Nanobody mutations against CutA

The target is the divalent-cation tolerance protein CutA from Motilimonas: MQQTFIMVLCSVPDNTEADKIATEILNAKLAACVTMQPNVYSMYHWQGEIHQDREVLMMIKTCSTLFEPLAEAIKAIHSYDTPEIIALPISQGEPRYLNWIDQVTQ

The starting nanobody, numbered sequentially along the chain: QVQLQESGGGLVQAGGSLRLSCAASGSIADVDASTWYRQAPGKQREWVATMLRSGRIFYASSVEGRFTLSRDNAKNTVYLQMNSLKPEDTAVYYCNLYLGDDSYWGQGTQVTVSS

Predicted complex (target, then binder):
């Protein structure tokens, strides 16, 4: 059996929070890579209406085994009460790249 | 298929200690991670602690400094030492093992902390 990998999606309100979270999780070896897309428009249900915010989308690559400690570290910094922290399985990847994710998060 | 049996739960007064055991039906030497979760009535399941194959250990902030995760590969058992217990620690505690793309769960053991 082999290690499995995930991409975690997390939306944050601004670049400052994104940078703080990214720095913390990379320093703790909870993630191998964080890619951030600023100026994302999010539309969502809130209190019976549809709201829209400008956010930063974080795309975090790590091992499946690290999801829980990663989510805990994000929640400790994240300003939202119910932050978006969801994982997508990486079903395939270039083998050298996947091995690198494994190596740097050990 | 790995089967897990949790044990060591019970009733204890606040400030007391318990040691939970998670015994596996097969070798745990090659598991990618060992994890404890807990669930109190009417609440969502809460992550407690994770140990990676490398020996790195992570704790939820609510238990750090009070709980200690360990393993004994010869006995195929993972332990959760719980000290300085609080009523808020009352829950059913579940052991989980990650092995490749599979995840195995025990049946749970009740921990009740009285004030």
């Amino acid at each position: 059996m082999q290690q499995t990998f995930i991409m975690v999606l997390c939306s944050v309100p601004d670049n400052t929070e994104a940078d703080k979270i990214a720095t913390e999780i990379l320093n703790a070896k909870l993630a191998a890579c964080v890619t951030m897309q600023p100026n994302v428009y999010s539309m969502y249900h809130w209190q019976g209406e549809i709201h829209q915010d400008r956010e930063v989308l974080m795309m975090i690559k790590t091992c499946s085994t690290l999801f829980e400690p990663l989510a805990e570290a994000i929640k400790a910094i994240h300003s939202y009460d119910t932050p978006e922290i969801i994982a997508l399985p990486i079903s395939q990847g270039e083998p050298r790249y996947l091995n690198w994710i494994d190596q740097v998060t050990q | 298929q790995v089967q897990l049996q949790e044990s060591g739960g019970g009733l204890v007064q606040a400030g007391g200690s318990l040691r939970l055991s998670c015994a596996a039906s097969g070798s745990i030497a090659d598991v990618d991670a060992s994890t404890w979760y807990r669930q109190a009535p009417g609440k969502q399941r809460e992550w407690v602690a994770t140990m990676l194959r490398s020996g790195r250990i992570f704790y939820a902030s609510s238990v750090e400094g009070r709980f200690t995760l360990s393993r004994d590969n010869a006995k195929n058992t993972v332990y959760l030492q719980m000290n300085s217990l609080k009523p808020e620690d009352t829950a059913v505690y579940y052991c989980n093992l990650y092995l490749g793309d599979d995840s195995y769960w025990g049946q749970g053991t009740q921990v009740t902390v009285s004030s």

All structures and effects here are computed predictions, and none has been confirmed by experiment.

1. The first variant has threonine in place of the binder's Asp32 (CDR1), which grazes target Gln3 and Thr65, and aspartate in place of Tyr98 (CDR3), which packs on Thr65. It is predicted to boost binding and becomes the template, the design on which further mutations are made. The new residues touch the same partners, leaving the gain unexplained.

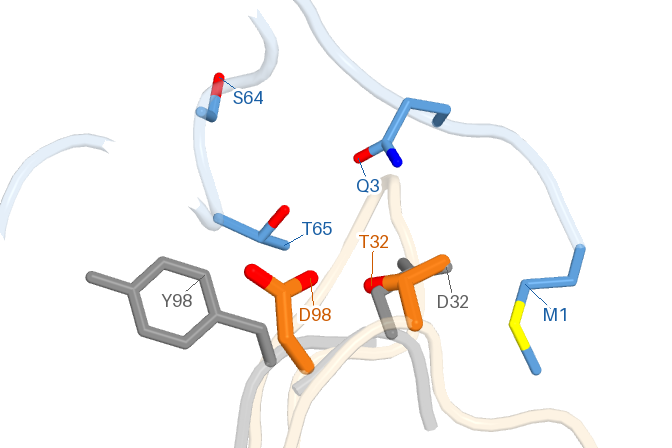
Thr32 and Asp98 near target Gln3 and Thr65, with old side chains gray, new ones orange and target residues blue. Here and below, any dashes link polar atoms that lie close in one sampled model; some don't hold up in repeat predictions, and the text doesn't count them.

2. Threonine goes in place of Phe58 (CDR2), whose ring lies against target Leu30, Leu66 and Pro69. The mutation is predicted to be strongly deleterious. Thr58 reaches only Pro69, so it is probably too small to cover this hydrophobic patch.

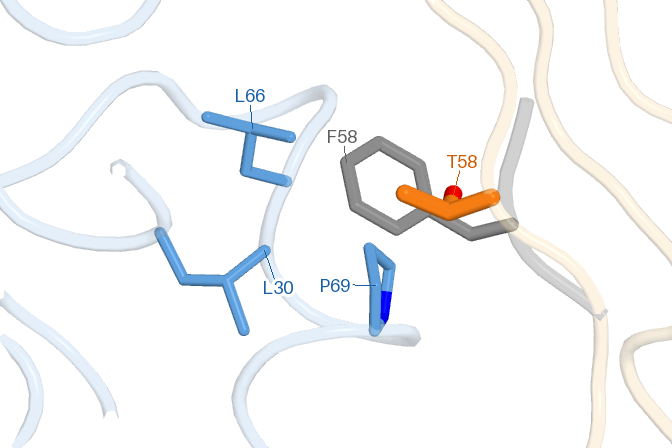
Threonine in place of Phe58, with target Leu30, Leu66 and Pro69.

3. This variant has leucine in place of Ala33, tryptophan in place of Arg56, tyrosine in place of Leu99 and leucine in place of Gly100. Ala33 packs on target Thr65, while Leu99 and Gly100 skim the target's N-terminus. Arg56 hydrogen-bonds to the target backbone at Ala28, Lys29 and Thr105. By the score the variant is far inferior. No reliable pose emerges; added bulk or the loss of arginine's hydrogen bonds could be responsible.

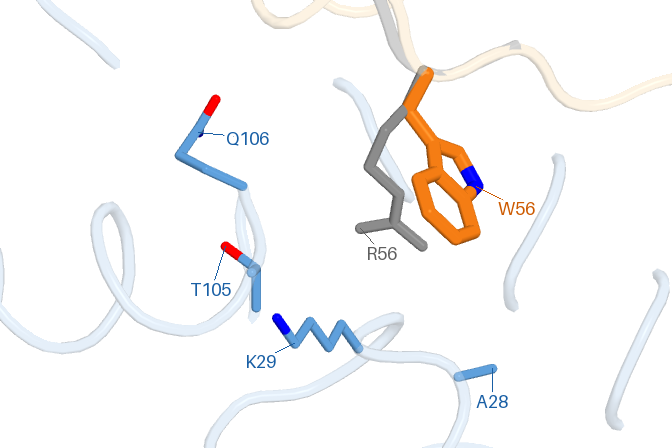
Tryptophan in place of Arg56, overlaid on the template's pose near target Ala28, Lys29, Thr105 and Gln106.

4. Serine goes in place of Thr50, alanine in place of Ser54, leucine in place of Phe58 and histidine in place of Gly100. Apart from Phe58 on its patch, these residues only brush the target, at Thr65, Gln106 and the N-terminus. The set is predicted to diminish binding. Leu58 keeps Leu30 and Pro69 but misses Leu66, and the binder's Ser61 loses a hydrogen bond to target Glu72. Poorer coverage of the patch may contribute.

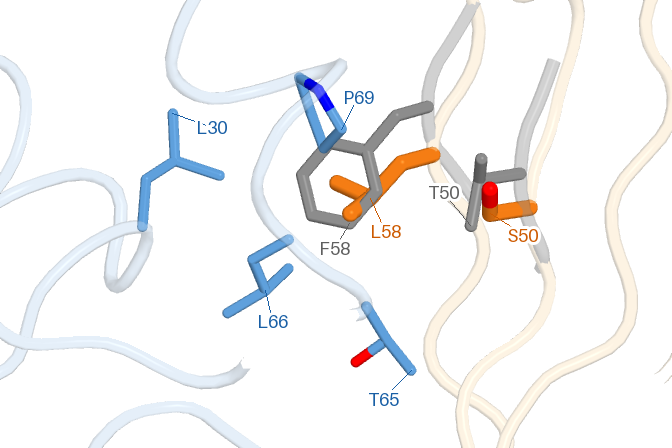
Leu58 and Ser50 with target Leu30, Thr65, Leu66 and Pro69.

5. Next come glycine in place of Ala33 and arginine in place of Asp98, both at target Thr65, with threonine in place of Ser54, near target Gln106, and glutamate in place of Ser103, which has no steady partner. Predicted to be beneficial, this variant becomes the template. Gly33 eases off Thr65 and Glu103 stays free, while Thr54 packs on target Gln106, Arg98 on Ser64 and Thr32 on Gln3. The extra packing may help, though no single mutation can be credited.

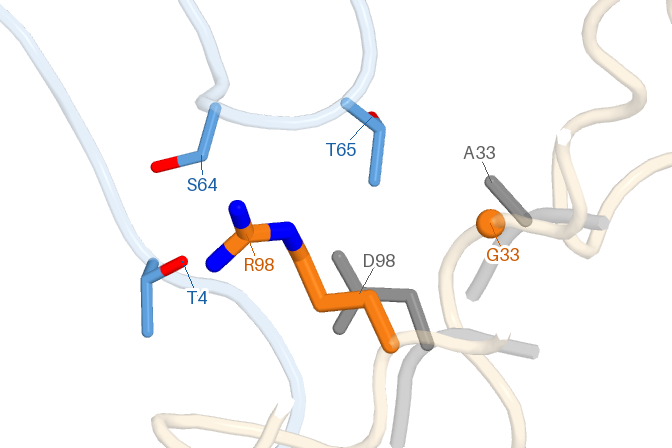
Arg98 and Gly33 with target Thr4, Ser64 and Thr65.

6. The mutations are lysine in place of Asp30, asparagine in place of Leu52, valine in place of Arg56 and histidine in place of Phe58. Asp30 grazes target Gln2, Leu52 joins Phe58 on target Leu66, and Arg56 bonds to the target backbone. Binding is predicted to diminish sharply. The pose is uncertain, plausibly because CDR2 gives up hydrophobic packing and hydrogen bonds together.

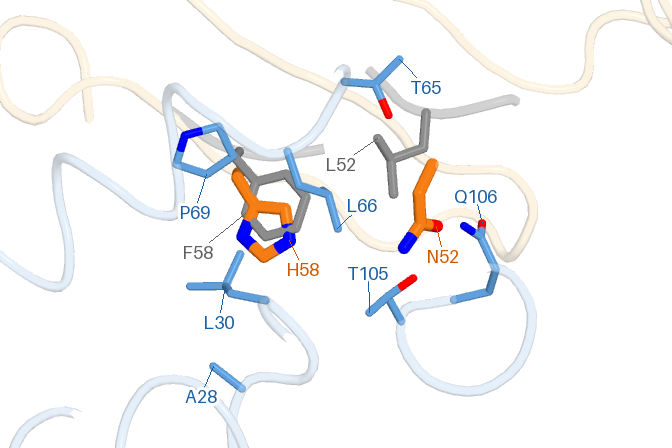
His58 and Asn52 with target residues including Leu30, Leu66 and Pro69.

7. This variant carries leucine in place of Thr32, alanine in place of Gly33, leucine in place of Ile57 and glutamate in place of Arg98. Thr32 rests on target Gln2 and Gln3, Gly33 skims Thr65, Arg98 meets Ser64, and Ile57 has no steady contact. The result is inferior by the score. Leu32 packs on target Met1 and Gln3, and Ala33 and Glu98 on Thr65. The binder loses Arg53's salt bridge to target Asp102 and Thr54's packing on Gln106, which may outweigh those contacts.

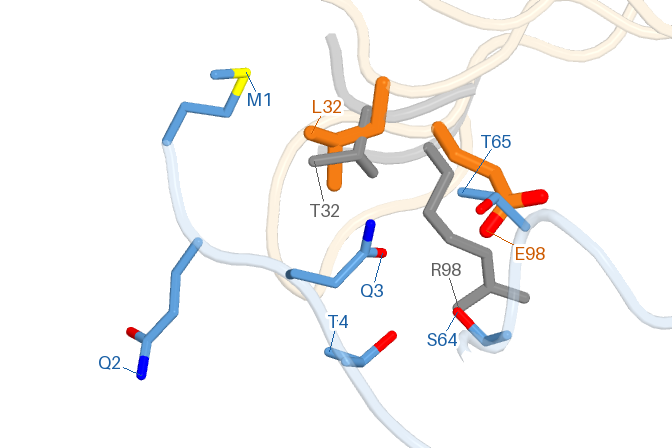
Leu32 and Glu98 with target Met1 to Thr4, Ser64 and Thr65.

8. Serine goes in place of Asp30, asparagine in place of Thr50, histidine in place of Phe58 and leucine in place of Gly100. Asp30 and Thr50 touch the target lightly, Phe58 covers the patch, and Gly100 makes a backbone hydrogen bond with target Gln2. The combination is predicted to be highly deleterious. Asn50 bonds to the backbone of target Thr65, but the Gln2 bond disappears and His58 misses Leu66. A smaller, more polar ring probably suits the patch poorly.

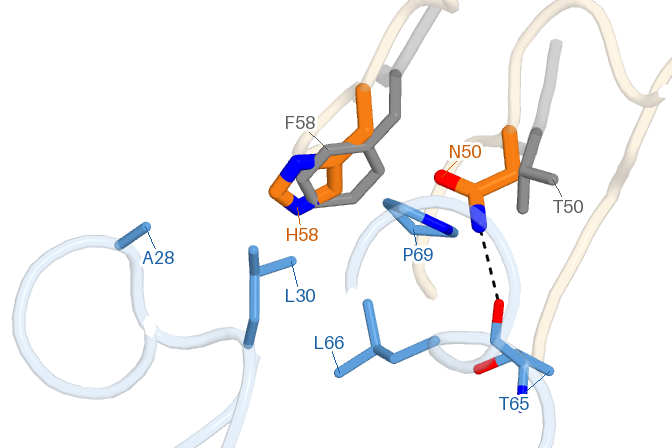
His58 and Asn50 with target Leu30, Thr65, Leu66 and Pro69.

9. Here the binder has isoleucine in place of Thr32, arginine in place of Leu52, lysine in place of Arg53 and glutamine in place of Asp101. The old residues meet target Gln2 and Gln3, Leu66, Asp102 and, faintly, Thr4, respectively. This variant is far inferior by the score. The binder shifts, and Arg52 bonds to target Thr105, Lys53 to Gln106 and Gln101 to Thr4. These bonds apparently do not offset losing the salt bridge and the framework contacts of Tyr37 with target Glu68 and Trp47 with Glu72.

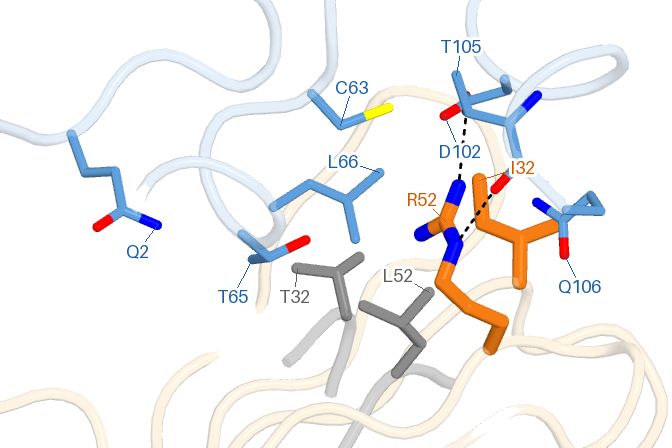
Arg52 and Ile32 with target residues including Leu66, Asp102 and Thr105.

10. Glycine goes in place of Asp30, asparagine in place of Thr32 and also of Gly100, all at the target's N-terminus, and aspartate in place of Phe58 on the patch. The changes are predicted to diminish binding greatly. Asn32 bonds to the backbone of target Gln2, but Asp58 retains only Pro69 and the Arg53 salt bridge is lost. A short, charged side chain is likely a poor match for the target's leucines.

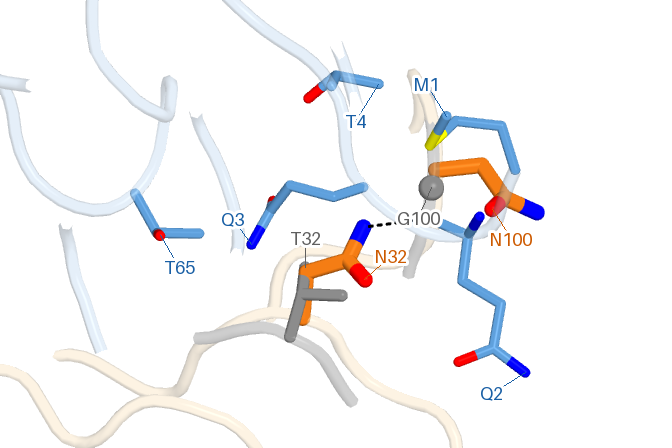
Asn32 and Asn100 with target Met1 to Thr4 and Thr65.

11. The sole mutation is histidine in place of Arg98, which packs on target Ser64. It is predicted to be neutral, and the template keeps arginine. His98 moves to target Thr65, and Thr32 and Gly100 let go of Gln2, suggesting that these contacts are dispensable or replaceable in this pose.

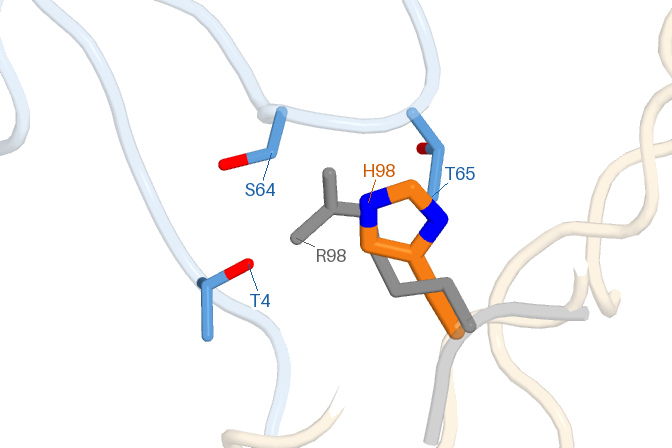
Histidine in place of Arg98, with target Thr4, Ser64 and Thr65.

12. Tyrosine goes in place of Leu52, on target Leu66, and valine in place of Thr54, on target Gln106. The pair is predicted to be severely deleterious, and no dependable pose is found. Tyrosine may fit poorly where leucine sat, or the threonine hydroxyl may matter.

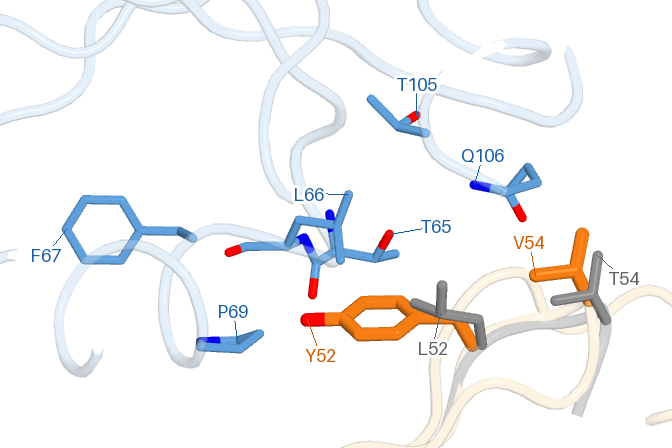
Tyr52 and Val54 overlaid on the template's pose near target Leu66 and Gln106.

13. This variant has alanine in place of Gly33 and proline in place of the binder's Asp101, which lightly touch target Thr65 and Thr4. It is inferior by the score. Both new residues pack more closely, but Thr32 leaves target Gln3, Arg98 leaves Ser64 and Gly100 loses its bond to Gln2. Proline may constrain CDR3 unfavorably, although its effect is not isolated.

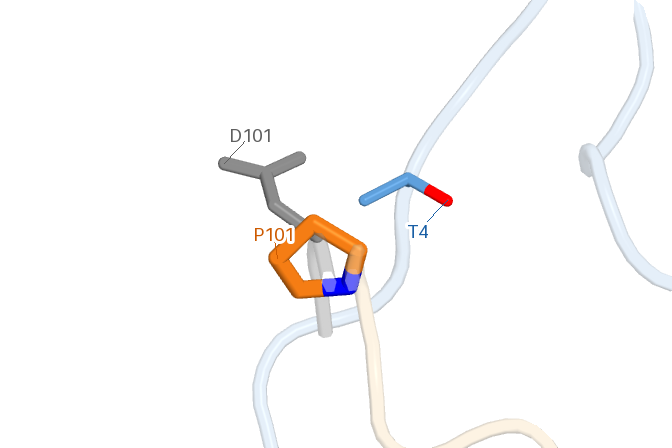
Proline in place of Asp101, beside target Thr4.

14. Aspartate returns in place of Thr32, which lies on target Gln2 and Gln3, with leucine in place of Phe58 on the patch. Binding is predicted to diminish steeply. Asp32 finds no steady partner, Leu58 only skims the patch, and the binder's Tyr37 loses its hydrogen bond to target Glu68. As in variant 4, hydrophobicity alone seems insufficient at position 58.

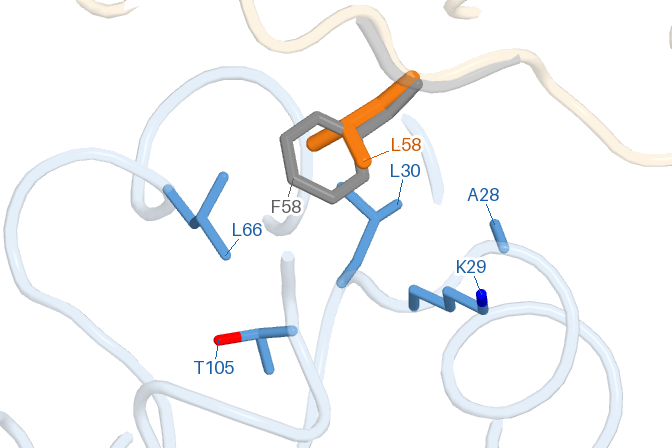
Leucine in place of Phe58, with the old binder overlaid on the new pose near target Leu30 and Leu66.

15. Threonine goes in place of Asp30, which has only a glancing contact with target Gln2. By the score the variant is far inferior. Thr30 has no steady contact, yet the pose shifts: Thr32 leaves target Gln2 and Gln3, and Arg56 loses its bond to Thr105. The effect is probably indirect, perhaps through the shape of CDR1.

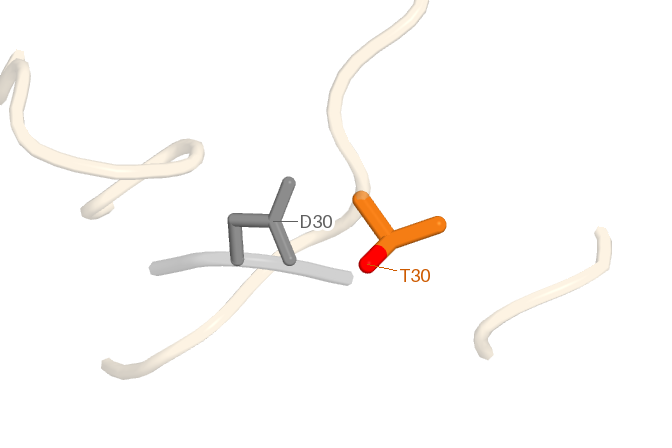
Threonine in place of Asp30, with the old binder overlaid on the new pose and no target residue close enough to draw.

16. Alanine goes in place of the same Asp30, at the edge of the interface by target Gln2. The mutation is predicted to boost binding, and this variant becomes the template. Ala30 also lacks a steady contact, and the pose again shifts. Tyr37 loses its bond to target Glu68, while Thr32 trades the N-terminus for a hydrogen bond to target Asp102 and packing on Gln106. This new seating may account for the gain, but the contacts do not show why alanine and threonine differ.

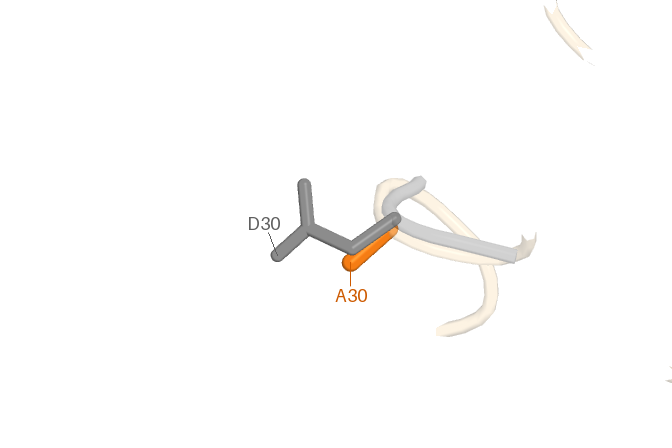
Alanine in place of Asp30, with the old binder overlaid on the new pose and no target residue within drawing range.

17. The variant has asparagine in place of Thr32 and also of Leu52, tyrosine in place of Arg53 and threonine in place of Arg98. In the template's pose, Thr32, Leu52 and Arg53 all contact target Gln106, and Arg98 forms a salt bridge with target Asp102 and bonds to Thr105. The set is predicted to be strongly deleterious. No trustworthy pose results, probably because much of the hold on the target's C-terminus is removed at once.

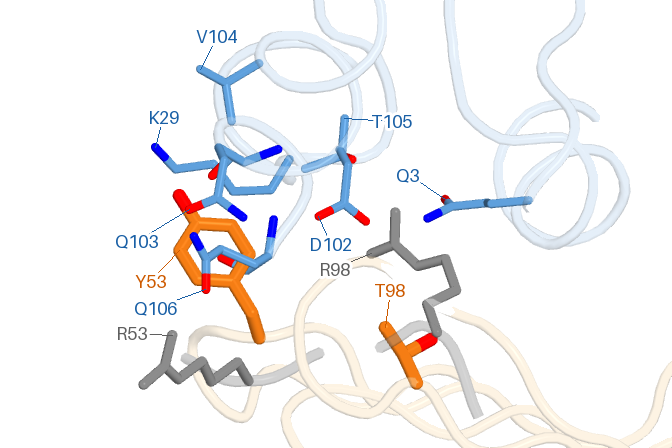
Thr98 and Tyr53 overlaid on the template's pose near target Asp102, Thr105 and Gln106.

Variant 16 is the best overall, far superior to the start by the score and with a confidently predicted interface. It carries Ala30, Thr32, Gly33, Thr54, Arg98 and Glu103: QVQLQESGGGLVQAGGSLRLSCAASGSIAAVTGSTWYRQAPGKQREWVATMLRTGRIFYASSVEGRFTLSRDNAKNTVYLQMNSLKPEDTAVYYCNLRLGDDEYWGQGTQVTVSS

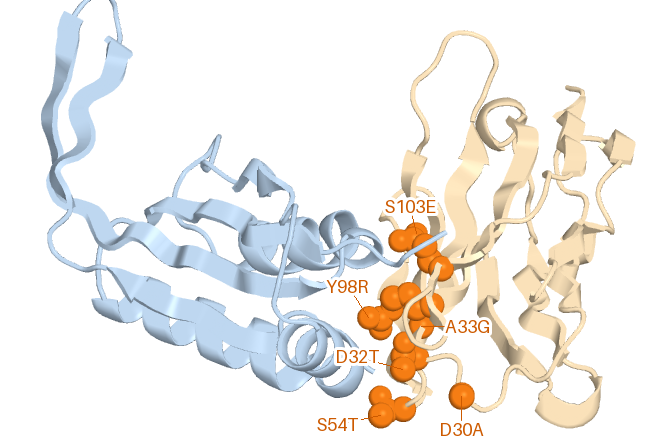
The final complex, with the target pale blue, the binder pale orange and side chains that differ from the start as orange spheres.

The predictions favor a large nonpolar ring at binder position 58, where phenylalanine finally covers target Ala28, Leu30 and Pro69, beside framework Trp47 on Glu68, Pro69 and Glu72. At the target's C-terminus they favor side chains that donate hydrogen bonds: Thr32 and Arg98 at Asp102, and Arg53 and Thr54 at Gln106. Leu52 and Arg56 add packing around target Lys29, and CDR3 pairs with the backbone of the target's N-terminus. Most of these preferences rest on modelled contacts and combined mutations, and histidine serves as well as arginine at 98 in the earlier pose.

The predictions disfavor smaller or polar residues at 58, and every variant that replaces Leu52, Arg53, Arg56 or Gly100 is inferior, though always alongside other mutations. At position 30 they favor alanine and strongly disfavor threonine, so even a residue at the fringe of the interface calls for a check of the whole pose.